Side-chain substitutions in a nanobody against a RelE/ParE-like toxin

The target was a bacterial RelE/ParE-like protein, the toxin component of a toxin-antitoxin system, and the binder was a nanobody. All structures and effects on binding described here came from computation rather than measurement.

Target sequence: MNVLKSKWFNKWSKKSKITDDSLMSAVENFDLSSVVDLGAGLYKLRIPRPKQGKSGGFRTLIIYSKNDLALFILGFAKNEKDNISTADLTDLKKQAKHILSFSKEQVDNLVNNGTFIKVEKKNEKRKTKQ

Starting nanobody: QVQLVETGGGLVQAGGSLRLSCVASGGTDSILTIGWFRQAPGKERDFVAGIYVLIDIPYYQDSVKGRFTISRDNAKNTVYLQMNSLKPEDTAVYYCKAALLRALDPNGPYDVWGRGTLVTVSS

Backbone model:
């Protein structure tokens, strides 16, 4: 299964100091996670903060299909409301349906051209650099 | 506040090409979609082409598929509409439009429109 970030999310997650390990862990535990199903393969998912004892985690939107694709598309800052209007939700569902209709080859092409960015575990990055 | 400025409109003969530009400024990180609508005289404003910004993927009205291409230059905060094989039916004022994610307003997306640029396709 491909675990990916959009360019928007990649920029936002770097600014928010969210690690790829945290993103991968959230996807690996997706079935056990408290997620909100928004429809059409779109889910609201919480990413725990690095320091414990603080309330809340980062809230994210993910396009998810089990054994196929996990694509992080949007994140909310600590003090942002994550209320998604009906019109926003309609647009986001159109995007989710569109992406989930892609073949494996189409998704691979988007990764290869940099449109989507892979989420990689820290230990896997060290192995590939050597 | 997001502002949109279109350029590149003009007069062109049928079969010709034009490239429209839309420069976005002010708070562009909140944009969910950006794209082009057009309005012919006496008609409603119709969708032409757009980009789903969060996933960086274009989408098109059926009537322009294969003739029009939308693209984006993030470094310049500019969206382009390359219009090829133009027909007299493409004559319209072309508007750049952005739909914004609202943080504090439950009434739906906040839309921002440009001033428009006139495209005239002569037969």
């Amino acid at each position: 299964m491909n675990v990916l970030k959009s360019k928007w999310f990649n920029k936002w997650s770097k600014k928010s100091k969210i690690t790829d390990d945290s993103l991968m862990s959230a996807v690996e535990n997706f079935d056990l996670s408290s997620v909100v199903d928004l429809g059409a393969g779109l889910y609201k998912l919480r990413i725990p903060r690095p320091k414990q004892g603080k309330s809340g985690g980062f809230r994210t939107l993910i396009i998810y299909s089990k054994n196929d694709l996990a694509l992080f598309i949007l994140g909310f800052a600590k003090n942002e409301k994550d209320n998604i209007s009906t019109a926003d939700l309609t647009d986001l569902k159109k995007q989710a349906k569109h992406i989930l209709s892609f073949s494996k080859e189409q998704v691979d092409n988007l990764v290869n051209n940099g449109t989507f960015i892979k989420v990689e575990k820290k230990n896997e990055k060290r192995k590939t650099k050597q | 506040q997001v502002q949109l400025v279109e350029t590149g409109g003009g007069l062109v003969q049928a079969g010709g090409s034009l490239r429209l530009s839309c420069v976005a400024s002010g708070g562009t990180d909140s944009i969910l979609t950006i794209g082009w609508f057009r309005q012919a005289p006496g008609k409603e404003r119709d969708f032409v082409a757009g980009i789903y910004v969060l996933i960086d993927i274009p989408y098109y009205q059926d009537s322009v598929k294969g003739r029009f291409t939308i693209s984006r230059d993030n470094a310049k905060n500019t969206v382009y509409l390359q219009m090829n094989s133009l027909k007299p039916e493409d004559t319209a004022v072309y508007y750049c439009k952005a739909a914004l994610l609202r943080a504090l307003d439950p009434n739906g997306p906040y839309d921002v429109w440009g001033r428009g640029t006139l495209v005239t396709v002569s037969s």

Residues are numbered sequentially along each chain, not by an antibody scheme. The starting design touched the target with all three binding loops. In CDR1, Asp29 made a backbone hydrogen bond to target Trp8 and a salt bridge with target Lys11, while Leu32 rested against target Asp88. From CDR3, Leu101 lay against target Leu74 and Asp88.

In CDR2, Tyr52, Ile55 and Ile57 followed the helical stretch of the target carrying Lys94, Gln95 and Ile99, reaching as far as its Phe102. Nanobody Leu54 nestled among target Trp8, Ile73 and Leu74 and made a backbone hydrogen bond to target Ser6, while Asp56 paired with target Lys7. This design was the first reference, meaning the best so far, against which the next candidate was built and compared.

1. Changing Arg102 to Lys in CDR3 was predicted to stabilize the complex. The arginine had only grazed target Asp88, whereas the lysine settled against it and made a backbone hydrogen bond. Nanobody Leu32 also gained contact with target Asp91 and Leu92. Both side chains are positive, so the benefit probably came from fit rather than charge. This candidate became the reference.

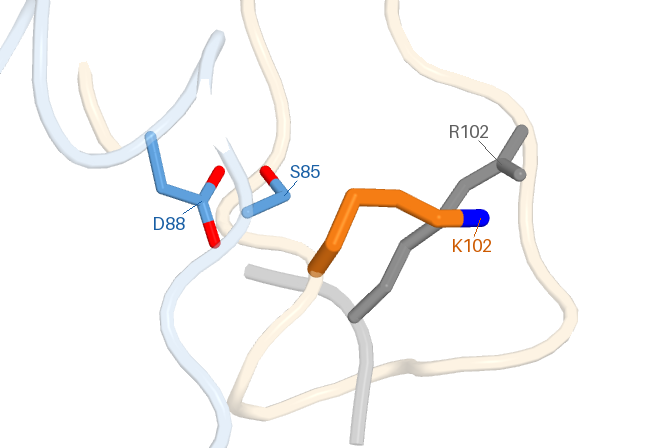
Arg102 to Lys beside target Ser85 and Asp88, with the old side chain in gray, the new one in orange and target residues in blue. Only one of the repeated predictions is pictured each time, with dashes for its possible hydrogen bonds; the description keeps to bonds found in a majority of the models.

2. At the same position, Lys102 to Leu ranked lower. The backbone hydrogen bond to target Asp88 survived, but the packing against that residue was lost. A branched, uncharged side chain may suit this acidic spot less well than a flexible, positive one. Lys102 stayed.

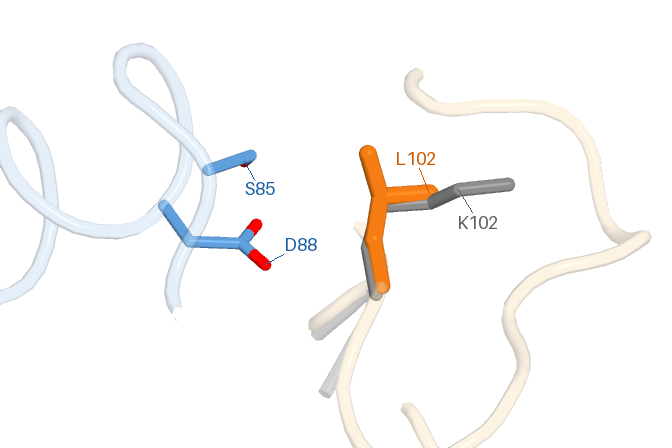
Lys102 to Leu, with target Ser85 and Asp88.

3. In CDR2, Tyr52 to Leu was predicted to be highly damaging. In the reference, the tyrosine lay across target Lys94, Gln95 and His98; with leucine, the model could not place the nanobody reliably. Leucine is hydrophobic, but it presumably could not cover this helical surface as a broad ring did. The substitution was dropped.

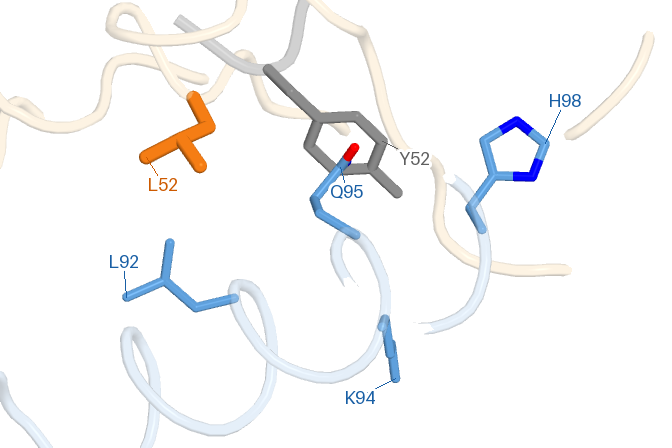
Tyr52 to Leu near target Leu92, Lys94, Gln95 and His98.

4. Combining Asp29 to Trp in CDR1 with Asp56 to Leu in CDR2 made the nanobody far less likely to bind, by the model. Asp29 had only brushed target Trp8 in the reference, and Asp56 had formed a salt bridge with target Lys7. No dependable binding arrangement emerged for the candidate. Added bulk or lost negative charge could have been responsible, but the two substitutions could not be judged separately. Neither was kept.

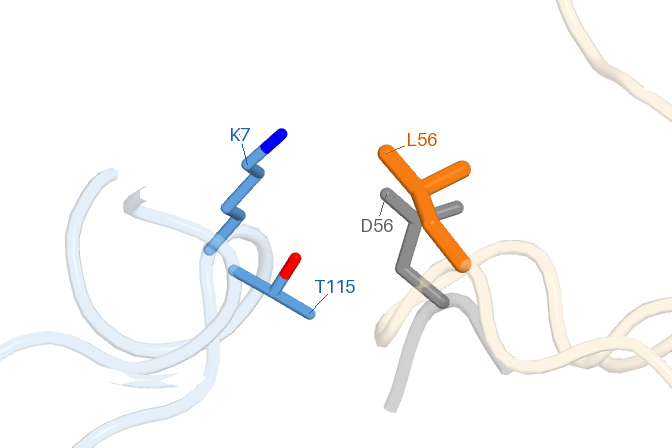
Asp56 to Leu, laid onto the earlier design's pose, with target Lys7 and Thr115.

5. Tyr110 to Arg in CDR3 was predicted to be tolerated, ranking about level with the reference. Either side chain rested on target Ala87. Elsewhere, nanobody Ile55 gained contact with target Phe116, while Leu54 lost its backbone hydrogen bond to target Ser6 and Asp56 its salt bridge with target Lys7. These shifts may have offset one another, and the reference was unchanged.

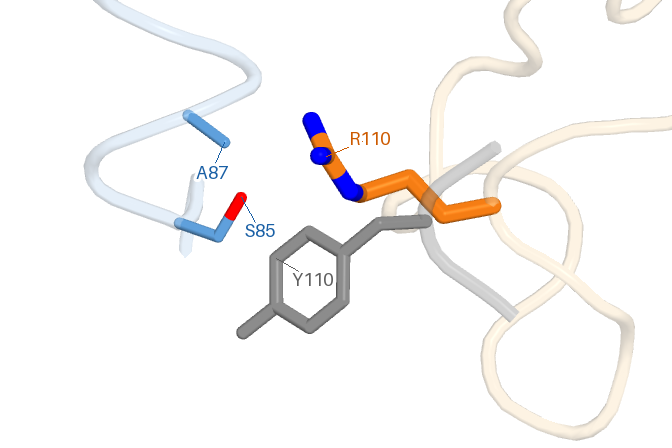
Tyr110 to Arg alongside target Ser85 and Ala87.

6. The candidate carrying Tyr52 to Ile in CDR2 ranked far lower and was set aside. Without the ring that had covered target Lys94, Gln95 and His98, the nanobody's position was again uncertain. Together with the leucine result, this suggested that hydrophobicity alone was insufficient here.

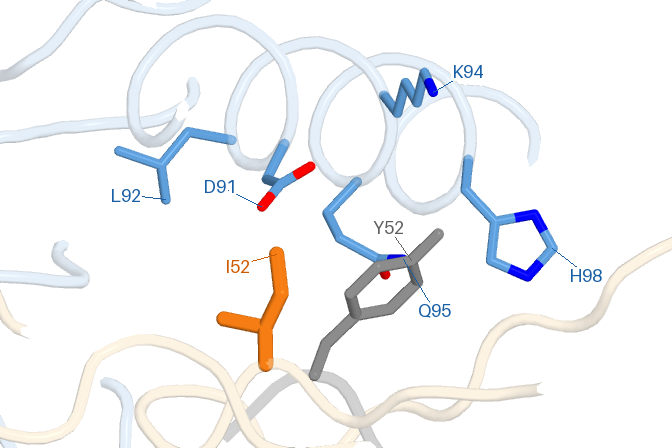
Tyr52 to Ile, with target Asp91, Leu92, Lys94, Gln95 and His98.

7. Ala99 to His in CDR3 left the ranking essentially unchanged. The small alanine had scarcely reached target Asp91, whereas histidine pressed against it and hydrogen-bonded to both it and target Asp88. Nanobody Ile55 and Tyr110 also picked up target Phe116 and Ser85, respectively. The added contacts did not explain the flat outcome, though polar groups must shed water to pair up, which may have cancelled the gain. Ala99 remained.

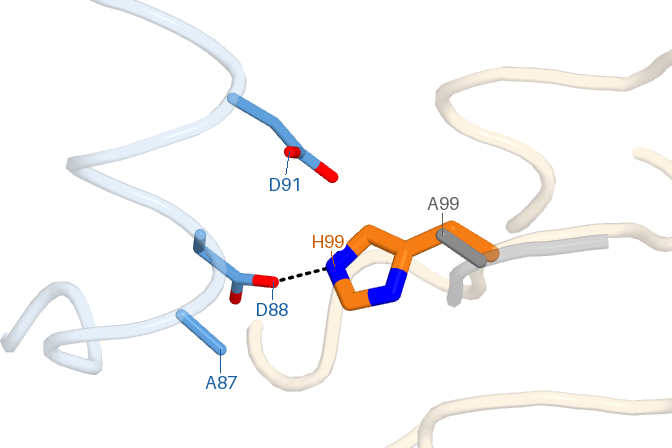
Ala99 to His near target Ala87, Asp88 and Asp91.

8. Further along CDR3, Leu104 to Asn was predicted to destabilize the complex severely. Leucine had leaned on target Trp8, and the candidate had no trustworthy placement. Asparagine is similar in size but polar, so the tryptophan ring probably needed a nonpolar partner. Leu104 was retained.

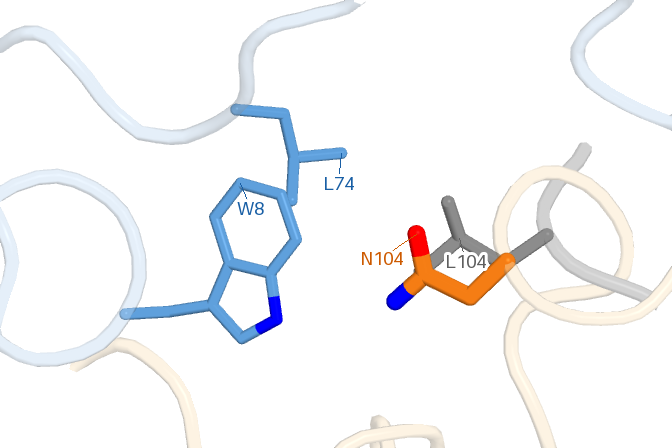
Leu104 to Asn beside target Trp8 and Leu74.

9. Two CDR2 substitutions, Tyr52 to His and Ile57 to Pro, together ranked far lower. Tyr52 had covered its helical patch, and Ile57 had met the hydrophobic target residues Ile99, Phe102 and Leu110. The new complex was too uncertain to read contacts from. Histidine offers a smaller, more polar ring, and proline restricts the backbone, so either or both might have done the harm. Both were discarded.

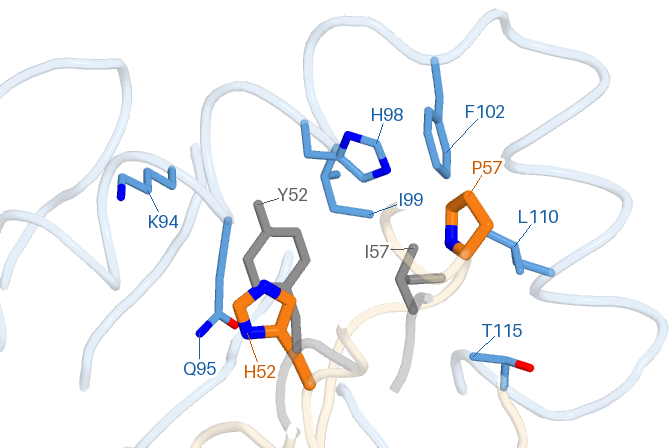
Tyr52 to His and Ile57 to Pro, laid onto the earlier design's pose, with target residues including Lys94, Gln95, His98, Ile99, Phe102 and Leu110.

10. Val53 to Ala in CDR2 was predicted to be advantageous. Neither residue touched the target consistently. Elsewhere, nanobody Asp29 regained its backbone hydrogen bond to target Trp8 and Ile57 reached target Phe116, although Asp56 lost its salt bridge with target Lys7. The effect was probably indirect, with a smaller side chain letting the loop settle differently. This candidate, carrying Ala53 and Lys102, became the reference.

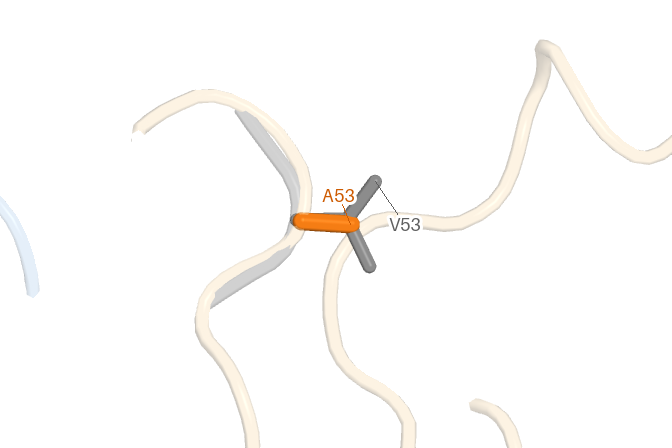
Val53 to Ala, with no target residue close enough to be drawn.

11. With Ala103 to Leu and Tyr110 to Arg, both in CDR3, the nanobody was more likely to bind, by the model. Leu103 preserved the backbone hydrogen bond to target Asp88 and added hydrophobic contact with Phe76 on a target strand. Arg110 still rested on target Ala87 and now formed a salt bridge with target Asp91. Arg110 alone had made little difference in candidate 5, but on an earlier reference and without that bridge, so the credit belonged to the pair. Both were carried forward in the new reference.

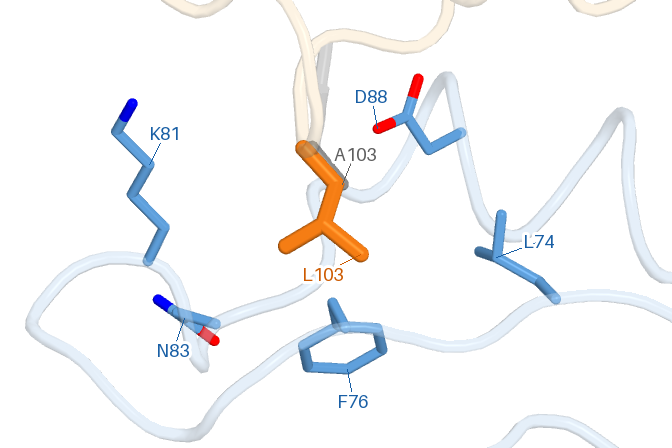
Ala103 to Leu among target Leu74, Phe76, Lys81, Asn83 and Asp88.

12. Leu54 to Phe in CDR2, paired with Leu104 to Glu in CDR3, was predicted to be very damaging. Phe54 still touched target Trp8 and Leu74, but lost target Ile73 and the backbone hydrogen bond to target Ser6. Glu104 hardly met target Trp8, where leucine had packed, and nanobody Asp29 lost its hydrogen bond to that residue. The ring may have been too bulky, the charge unsuited to a hydrophobic patch, or both. The two leucines stayed.

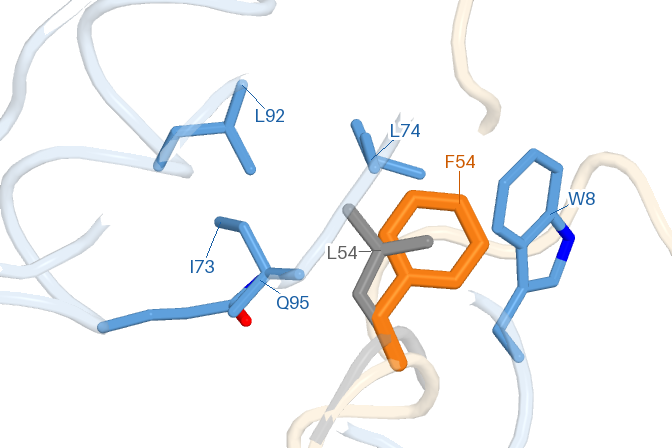
Leu54 to Phe, with target Trp8, Ile73, Leu74, Leu92 and Gln95.

13. Ile55 to Asn in CDR2 ranked much lower. Isoleucine had spanned Ile73 on a target strand and Gln95 and Ile99 on a target helix. Asparagine kept only Ile99 of these and added target Phe116. Although nanobody Ile57 gained target His98, Leu54 lost its hold on target Ser6, Trp8 and Leu74. A polar amide in this largely nonpolar site seemed to unsettle its neighbour too, and it was not kept.

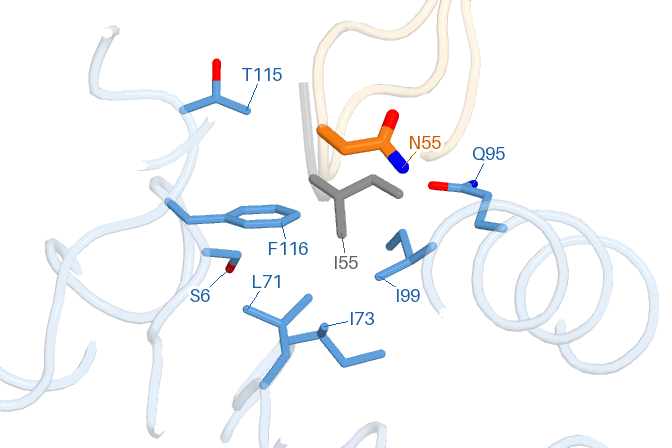
Ile55 to Asn amid target residues including Ser6, Ile73, Gln95, Ile99 and Phe116.

14. Ala99 to Thr and Pro109 to Glu, both in CDR3, were predicted to be tolerated, with no clear gain. Threonine, like alanine, only skimmed target Asp91, and position 109 made no lasting contact in either form. The interface was much the same, and the reference stood.

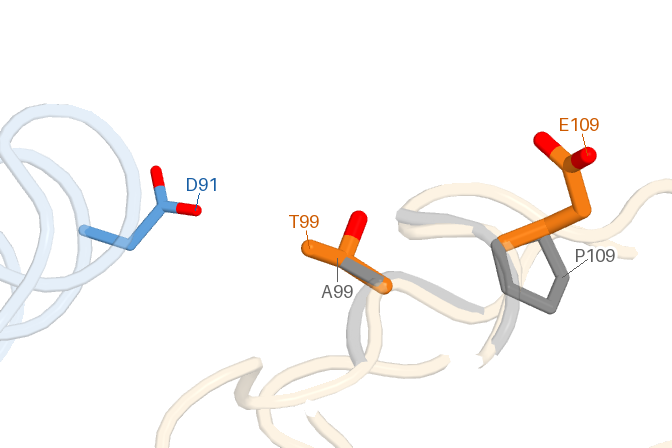
Ala99 to Thr and Pro109 to Glu, with target Asp91.

15. The ranking hardly moved with Asn107 to Asp in CDR3. Neither side chain engaged the target steadily, so the new negative charge probably had little to attract or repel. It was not carried forward.

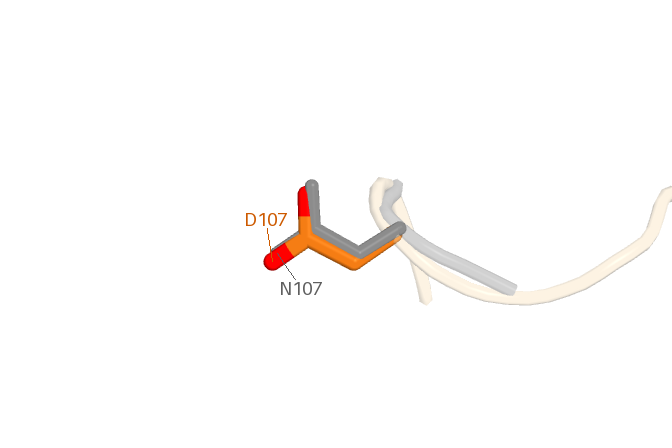
Asn107 to Asp, with no target residue near enough to show.

16. A candidate joining Asp105 to Tyr with Asn107 to Asp ranked about the same as the reference. These CDR3 positions lacked persistent target contacts before and after, which probably explained why even an added aromatic ring mattered little. The reference was retained.

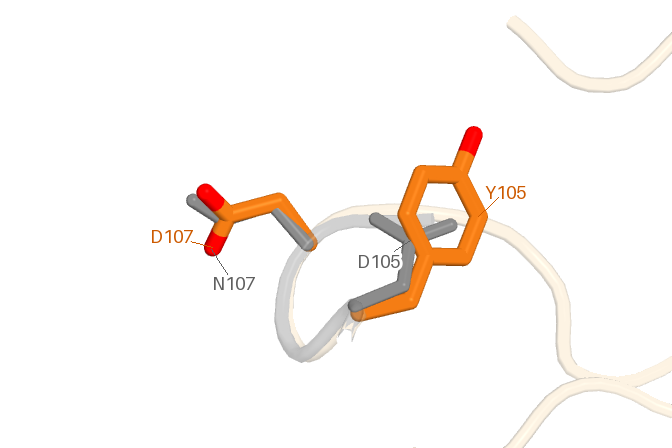
Asp105 to Tyr and Asn107 to Asp, with no target residue within drawing range.

The best design overall was candidate 11, which carried Val53 to Ala, Arg102 to Lys, Ala103 to Leu and Tyr110 to Arg. It ranked far higher than the starting nanobody, and its interface was predicted with confidence.

Final nanobody: QVQLVETGGGLVQAGGSLRLSCVASGGTDSILTIGWFRQAPGKERDFVAGIYALIDIPYYQDSVKGRFTISRDNAKNTVYLQMNSLKPEDTAVYYCKAALLKLLDPNGPRDVWGRGTLVTVSS

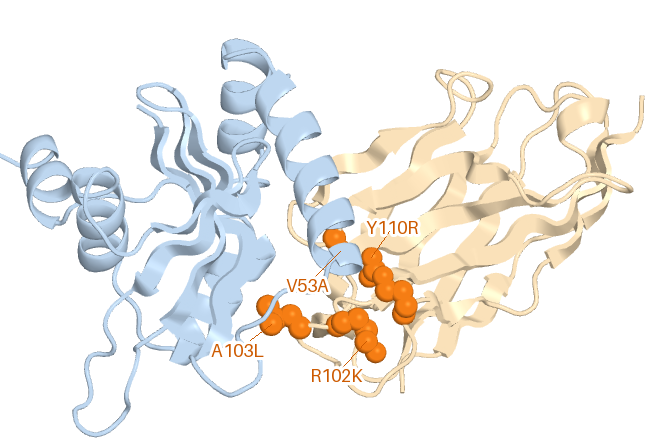
The whole final complex, with the target in pale blue, the nanobody in pale orange and the side chains that differ from the start as orange spheres.

For this target, the predictions favored a well-fitted, largely hydrophobic interface. Nanobody Tyr52 covered target Lys94, Gln95 and His98, while Leu54, Ile55 and Ile57 lined the surface running from target Trp8 and Ile73 to Ile99 and Phe102. From CDR3, Leu101, Leu103 and Leu104 met target Leu74, Phe76 and Trp8, respectively. Beside the target's acidic Asp88 and Asp91, the favored nanobody had lysine at 102 and arginine at 110, the latter advantageous only as tested alongside Leu103. Alanine was preferred to valine at 53, apparently through an indirect effect.

The predictions argued against aliphatic replacements for nanobody Tyr52 and against polar side chains at 55 or 104. The paired substitutions involving Trp29, Leu56, Pro57 or Phe54 also fared badly, though none of those residues was tested alone. The changes tried at 99, 105, 107 and 109 offered no predicted benefit, even when they added hydrogen bonds.